Side-chain changes in a minibinder against a Micromonosporaceae flavin reductase

The binder covered a largely helical surface of a flavin reductase from Micromonosporaceae, where aliphatic side chains and prolines lay interspersed with histidines and occasional aspartates. All structures and effects on binding described here came from computational prediction, and none was measured in a laboratory.

Target sequence: MNALPSPGPAHVPSRPSWACAGCGAPWPCPAARTNLTGQYAERTVDLAVYLCMQLHDATGDLLRHHPDDLPGPAEFHARFVGWVRHRRQR

Starting binder, 67 residues: MSKEEKERRKKSEEVLRAIREYLKKKPSKKSRRWMKEMLEYYLDAYEDFGMKGFDLGAVRRLIKEID

A model of the two together, with the target as the first chain:
């Protein structure tokens, strides 16, 4: 197989696998996390809301496509939302 | 209510409706337990971030219904 890498799309999820379309790592990949942090800056609540909505969609895809091969709920939740920094003084 | 809070409430209601429709299809006990635990993590995140616009009472009610 000699497929050349193309100029990748942004680091966004591919559905239903939720692999990153840009790099193939589980979304949100490190680049996606960096981009989202910059895009939302100090609006961490809005970022958390966005990620919770993505987590919901990913949960539906997971249950539909892999009902007998489920990750731990804590692990799956932490993948989407657990990396978001909570600002204590806000 | 702000425009952002209205949008969050609308999305939350759509999400909860979709989950209820899924549960009406009688998924396996393993899938139901998985969903229940996931919803408990949703509540923890909402409370930790102080999210406004979400109907936490509806989420808690749904968690009880899954049993």
């Amino acid at each position: 197989m000699n497929a050349l890498p193309s100029p990748g799309p942004a680091h966004v999820p591919s559905r239903p696998s939720w692999a990153c379309a840009g790099c193939g790592a589980p979304w949100p990949c490190p680049a996606a996390r960096t981009n989202l942090t910059g895009q939302y800056a100090e609006r961490t609540v809005d970022l958390a809301v966005y990620l919770c909505m993505q987590l919901h969609d990913a949960t539906g895809d997971l249950l539909r496509h892999h009902p007998d091969d489920l990750p731990g709920p804590a692990e799956f939740h932490a993948r989407f939302v657990g990396w978001v920094r909570h600002r204590r003084q806000r | 209510m702000s425009k952002e809070e209205k949008e969050r409430r609308k999305k939350s209601e759509e999400v909860l409706r979709a989950i209820r429709e899924y549960l009406k299809k009688k998924p396996s006990k393993k899938s139901r337990r998985w969903m229940k635990e996931m919803l408990e993590y949703y509540l923890d995140a909402y409370e930790d971030f102080g999210m406004k616009g979400f109907d936490l009472g509806a989420v808690r009610r749904l968690i009880k219904e899954i049993d």

Each variant was made from the best design so far, the incumbent, and compared with it. All changes were to binder residues.

Next to the incumbent, the variant with Glu4Tyr, Trp34Val and Tyr42Val was predicted to bind worse. Binder Trp34 had rested against target Thr59, Leu62, Leu70, Pro73 and Phe76, and binder Tyr42 against target Cys52, Leu55 and His56. The variant could not be placed reliably. Losing both rings may have outweighed any relief of repulsion between binder Glu4 and target Asp46.

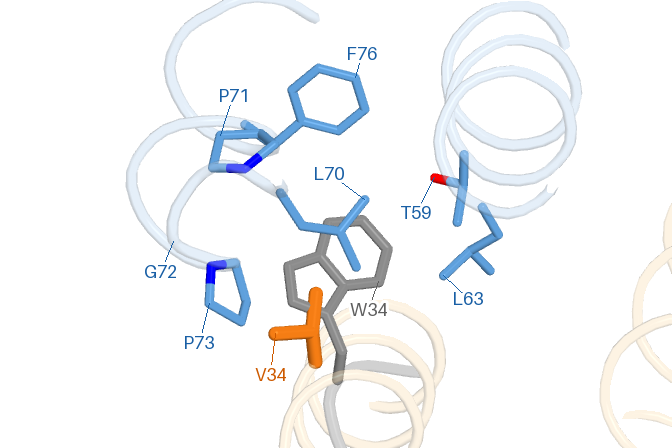
Trp34Val near target Thr59, Leu70, Pro73 and Phe76, with the old side chain gray, the new one orange and target residues blue. These views use one predicted model apiece and draw its polar contacts as dashes; the text counts only contacts that most of the models share.

The model indicated that Lys30Glu with Phe54His likely diminished binding. Binder Lys30 had only grazed target Asp68, while Phe54, in a binder loop, had contacted target Val49. A more polar ring might suit valine less well, but no dependable structure emerged to support this.

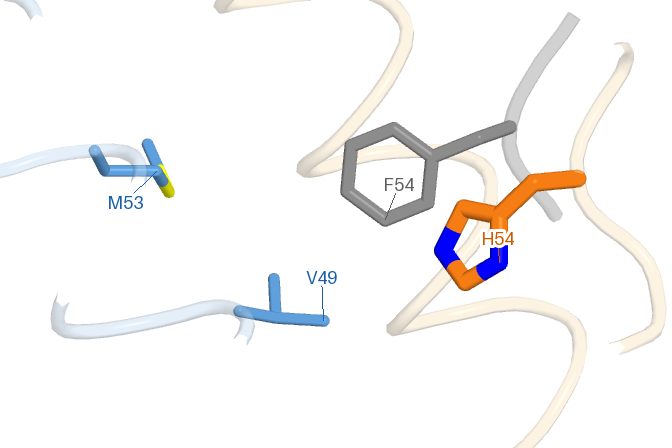
Phe54His beside target Val49 and Met53.

According to the structural model, Val15His with Tyr22Phe left binding essentially unaffected. In the binder's first helix, His15 kept valine's contacts with target Met53 and His56 and added a hydrogen bond to the latter. Binder Phe22 still met target Leu63, a contact that evidently needed no hydroxyl.

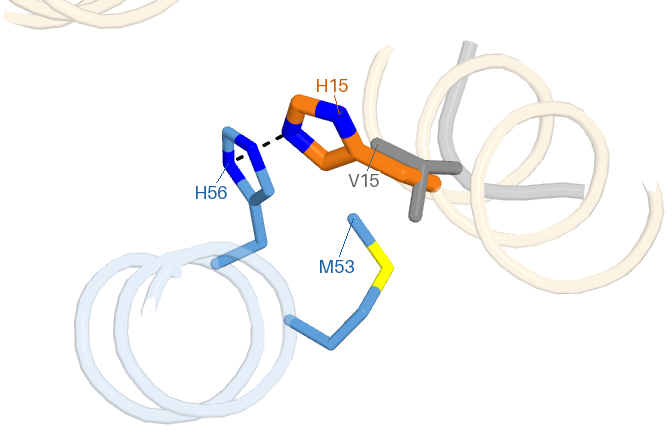
Val15His beside target Met53 and His56.

Applied to this binder, Tyr42Leu was predicted to be neutral for binding. Leucine occupied the same patch of target Cys52, Leu55 and His56, suggesting that a sizeable aliphatic group could stand in for the ring at this second-helix position.

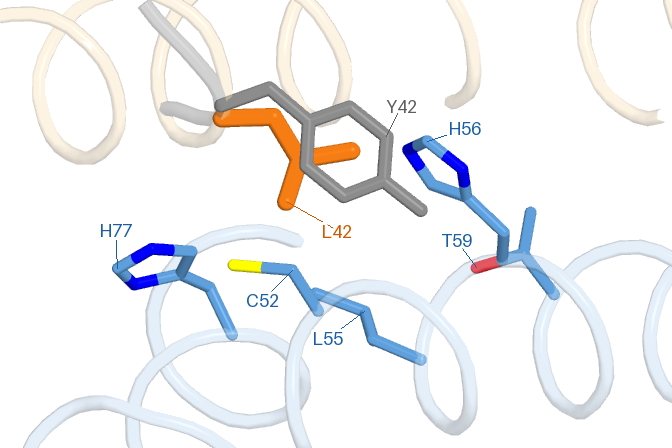
Tyr42Leu among target Cys52, Leu55 and His56.

Compared with the incumbent, the Ser12Gln variant was predicted to bind far better, and it was carried forward. Serine had made no consistent contact, and glutamine only brushed target His56, too little to explain the gain. Elsewhere, binder Lys11 reached target Asp57 and binder Val15 reached target Thr59, while some contacts with target His77 disappeared. The benefit may therefore have involved a shift in how the binder sat.

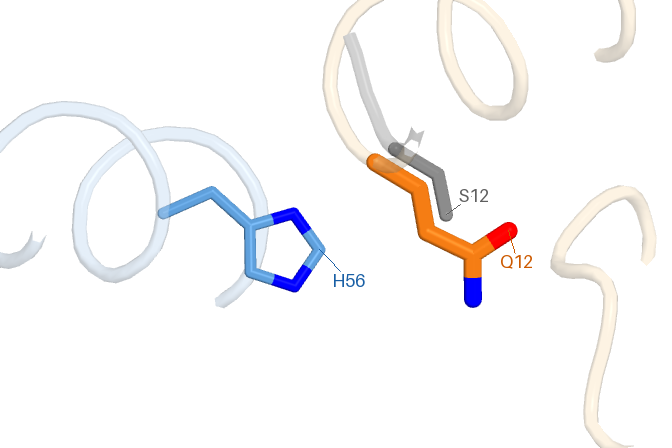
Ser12Gln near target His56, with the old binder overlaid on the new pose.

Judging by the model, Met38Tyr with Asp48Glu likely weakened binding greatly. Binder Met38 had fitted against target Leu55, Pro73 and Phe76; tyrosine kept Leu55 but exchanged the others for a hydrogen bond to target Thr59. Binder Glu48 formed a salt bridge with target Arg85 in place of a backbone hydrogen bond to target Arg88. The new polar contacts apparently did not repay the lost packing.

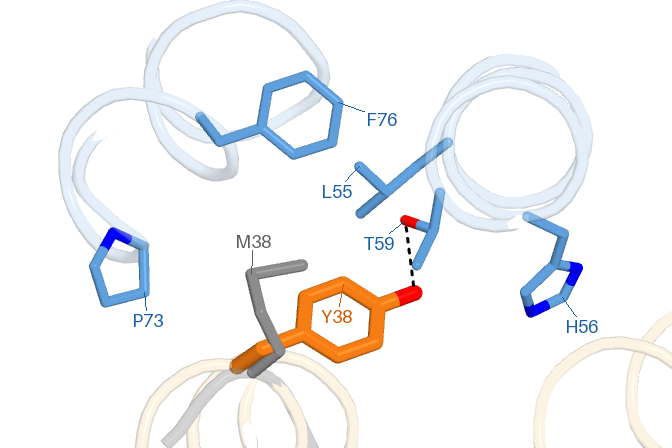
Met38Tyr among target Leu55, Thr59, Pro73 and Phe76.

In the structural model, Tyr41Asn left binding about the same. Asparagine retained contact with target His77 but gave up target Pro73 and Ala74, which suggested that the ring's wider coverage contributed little.

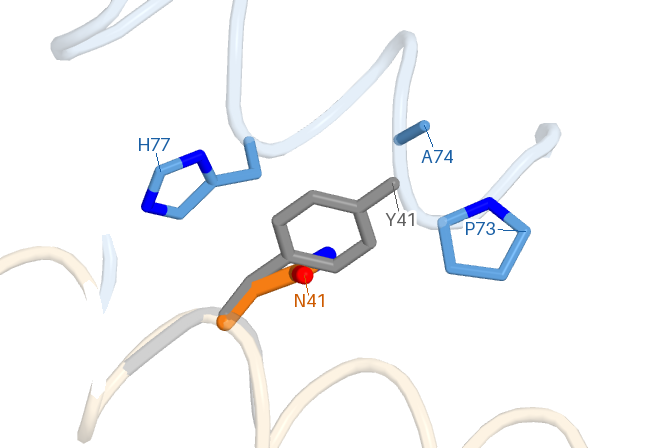
Tyr41Asn beside target Pro73, Ala74 and His77.

Introduced together, Met38Val and Phe54Gln were predicted to be highly detrimental to binding. No trustworthy bound arrangement was obtained. Valine may have been too short to span target Leu55, Pro73 and Phe76, and glutamine too polar for target Val49, but their effects could not be separated.

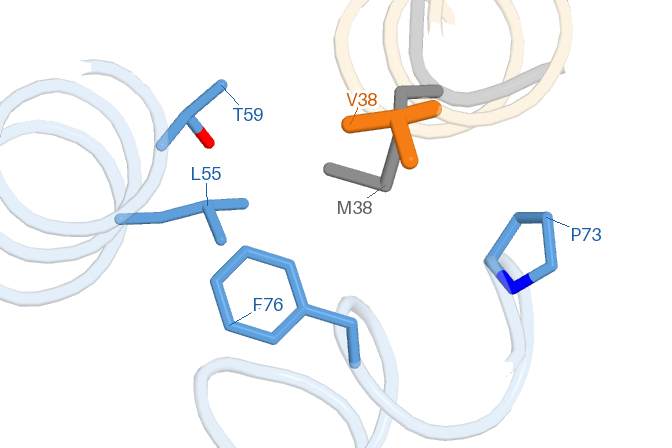
Met38Val among target Leu55, Pro73 and Phe76.

Relative to the incumbent, the variant with Tyr41His and Phe49Asn was expected to bind far worse. Binder Phe49 had covered target Thr44, Ala48, Val81, Val84 and His86, a mostly nonpolar patch ill suited to a small amide. Because position 41 had tolerated asparagine, Phe49Asn was the likelier cause, although the variant's placement was too uncertain to show its contacts.

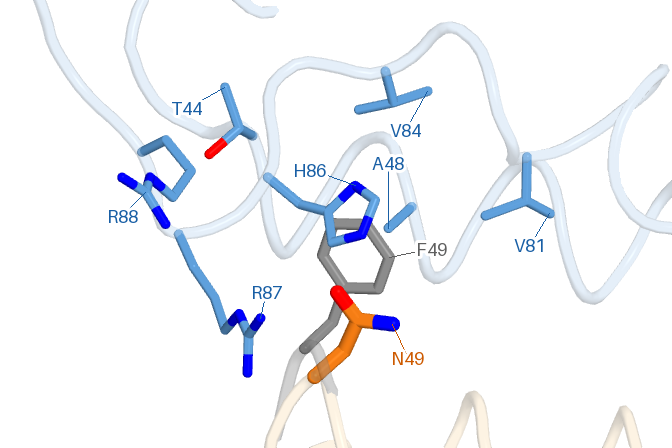
Phe49Asn among target Thr44, Ala48, Val81, Val84 and His86.

The model suggested that Met51Gln likely diminished binding sharply. From the binder loop, methionine had lain against target Ala48, Val49 and Cys52, whereas glutamine held no lasting contact. Since the side chains are similar in length, this pointed to a need for hydrophobic character.

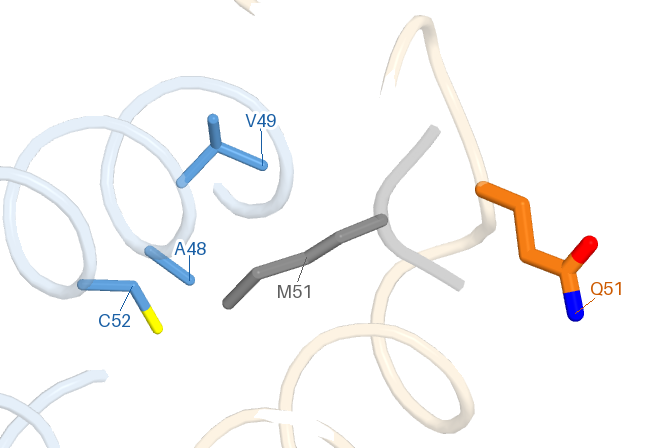
Met51Gln beside target Ala48, Val49 and Cys52.

According to the structural model, Met38Tyr alone greatly decreased binding. Tyrosine again hydrogen-bonded to target Thr59 and lost target Pro73 and Phe76, while binder Tyr42 parted from target Leu55. This change was thus sufficient for a large loss without Asp48Glu, probably because a rigid ring could not fit where flexible methionine had.

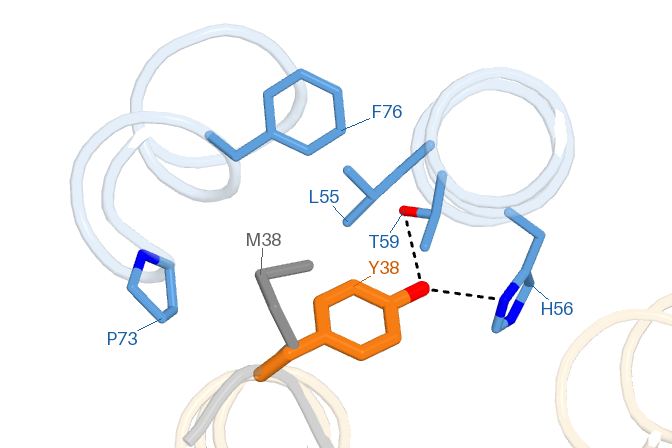
Met38Tyr with target Leu55, His56, Thr59, Pro73 and Phe76.

In this binder, Gln12Asn was predicted to be strongly detrimental to binding. The shorter amide gained a hydrogen bond to target His56, but binder Val15 lost target Thr59. With serine also inferior, glutamine's length may have helped position the first helix in a way that a hydrogen bond alone did not.

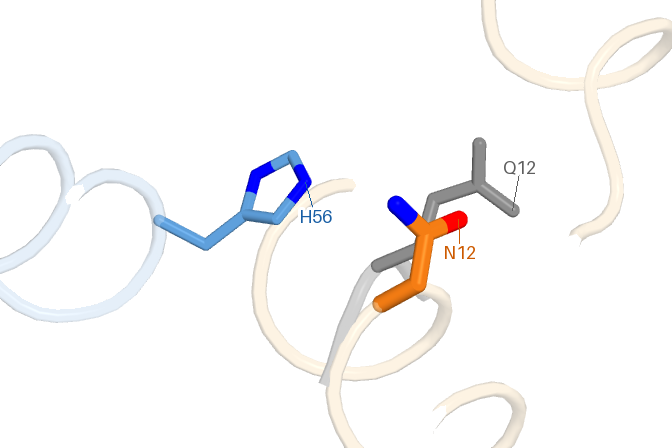
Gln12Asn beside target His56.

Set against the incumbent, the variant with Asp48Tyr and Phe54Glu was computed to bind far worse. Binder Asp48 had made a backbone hydrogen bond to target Arg88, and binder Phe54 had touched target Val49. A charge beside that valine could have been costly, but without a reliable complex neither change could be singled out.

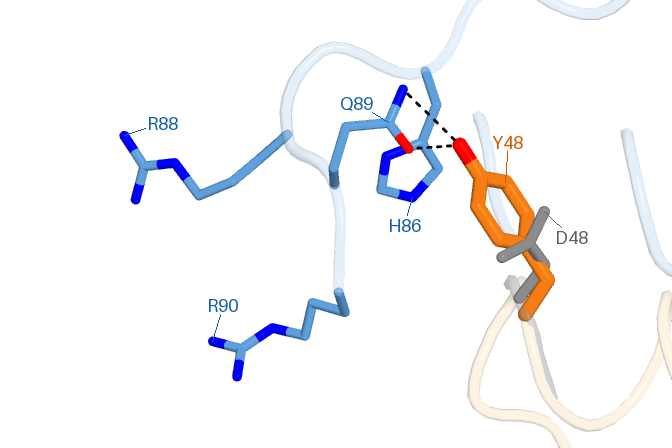
Asp48Tyr near target His86, Arg88, Gln89 and Arg90.

From the model's account, Arg8Phe, Gln12Leu and Tyr42Leu together likely reduced binding severely. Binder Phe8 extended from target Val49 onto Met53 and His56, and binder Leu12 also met that histidine. Binder Leu42 kept target Leu55 and His56 but lacked tyrosine's hydrogen bond to target Thr59. Added hydrophobic contact was evidently not enough, and Tyr42Leu, though neutral in the starting design, could not be excluded as a cause here.

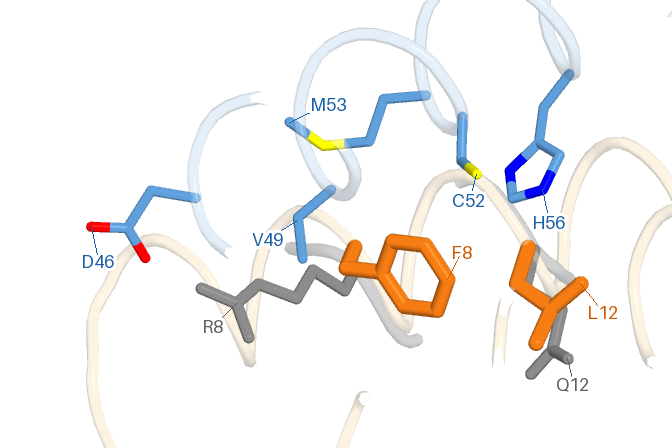
Arg8Phe and Gln12Leu near target Val49, Met53 and His56.

By the structural model, Asp48Glu with Phe49Trp increased binding, and this variant became the incumbent. The larger indole reached target Val45 and released Val81, retaining the rest of phenylalanine's patch. Binder Glu48 lay against target His86 and hydrogen-bonded to it, replacing the backbone bond to target Arg88. Binder Gln12 also settled onto target His56. Either change, or both, could have supplied the gain.

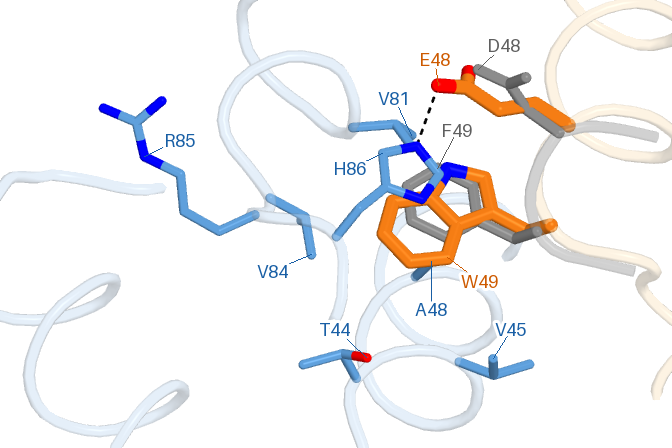
Phe49Trp and Asp48Glu near target Thr44, Val45, Ala48, Val84 and His86.

Applied together, Tyr22Val, Ser31Thr and Ala45Ser were predicted to benefit binding, and all were carried forward. Binder Ser45 hydrogen-bonded to target His77, which alanine had scarcely reached. Binder Val22 kept target Leu63 but lost Pro67, and binder Thr31 skimmed target Pro67 and Leu70. Binder Trp34 also gained target Leu63, and binder Phe54 gained target His56. The new hydrogen bond was a plausible contributor but was never isolated.

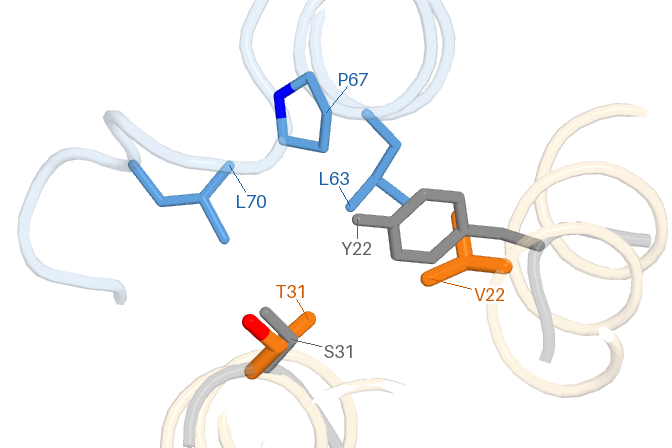
Tyr22Val and Ser31Thr near target Leu63, Pro67 and Leu70.

Next to the incumbent, the variant with Lys11Asn and Phe54Val was predicted to bind far worse. Binder Asn11 still touched target Met53 but lost lysine's salt bridge to target Asp57. Binder Val54 made no stable contact where phenylalanine had met target His56. Lost charge pairing and shorter reach may both have mattered.

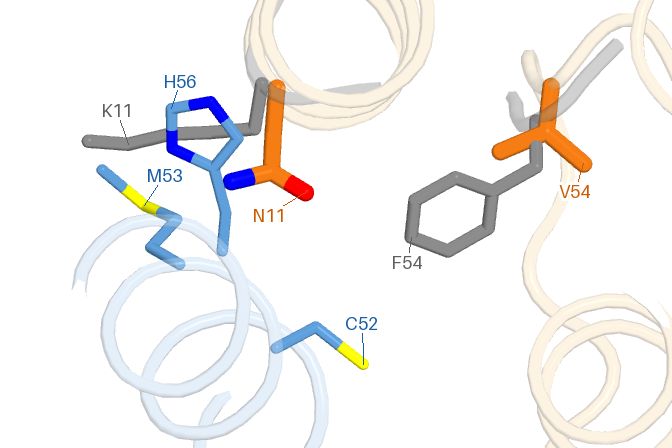
Lys11Asn and Phe54Val near target Cys52, Met53 and His56, with the old binder overlaid on the new pose.

The model indicated that Tyr41Trp likely had no effect on binding, and the incumbent stayed. Tryptophan covered target Pro73, Ala74 and His77 just as tyrosine had, consistent with a position indifferent to side-chain size.

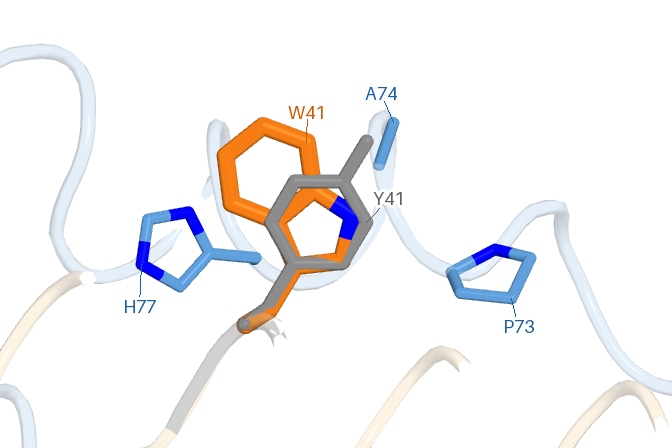
Tyr41Trp beside target Pro73, Ala74 and His77.

The best design overall carried Ser12Gln, Tyr22Val, Ser31Thr, Ala45Ser, Asp48Glu and Phe49Trp. It was predicted to bind far better than the start, with a confidently modelled interface.

Final binder: MSKEEKERRKKQEEVLRAIREVLKKKPSKKTRRWMKEMLEYYLDSYEEWGMKGFDLGAVRRLIKEID

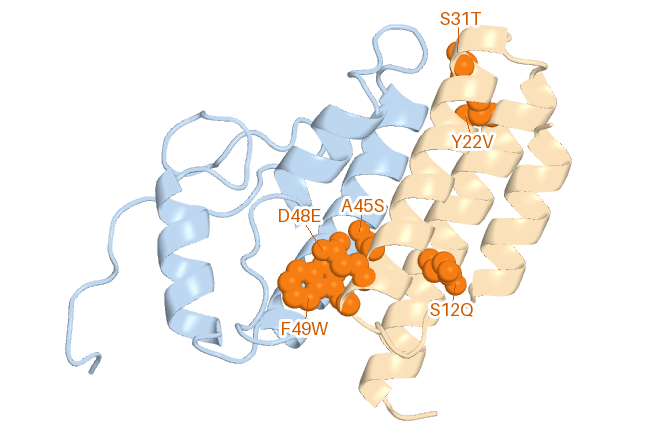
The final complex, with the target pale blue, the binder pale orange and side chains that differ from the start as orange spheres.

Taken together, the predictions favored a hydrophobic binder face bordered by well-placed polar groups. Single changes gave the clearest preferences: glutamine at binder position 12 by target His56, flexible methionine at 38 by target Pro73, and nonpolar methionine at 51 on target Ala48, Val49 and Cys52. Combined changes suggested large aromatics at binder positions 34, 49 and 54, facing the target around Leu70, Ala48 and His56 respectively. They also supported binder Lys11 opposite target Asp57, and binder Ser45 and Glu48 as hydrogen-bond partners for target His77 and His86. Binder position 41 was permissive, and 22 accepted other hydrophobic residues. The predictions disfavored shorter polar residues at 12, tyrosine at 38, an amide at 51, and combinations that put small or polar residues at 34, 49 or 54. They gave no reason to trade established nonpolar packing for an extra hydrogen bond.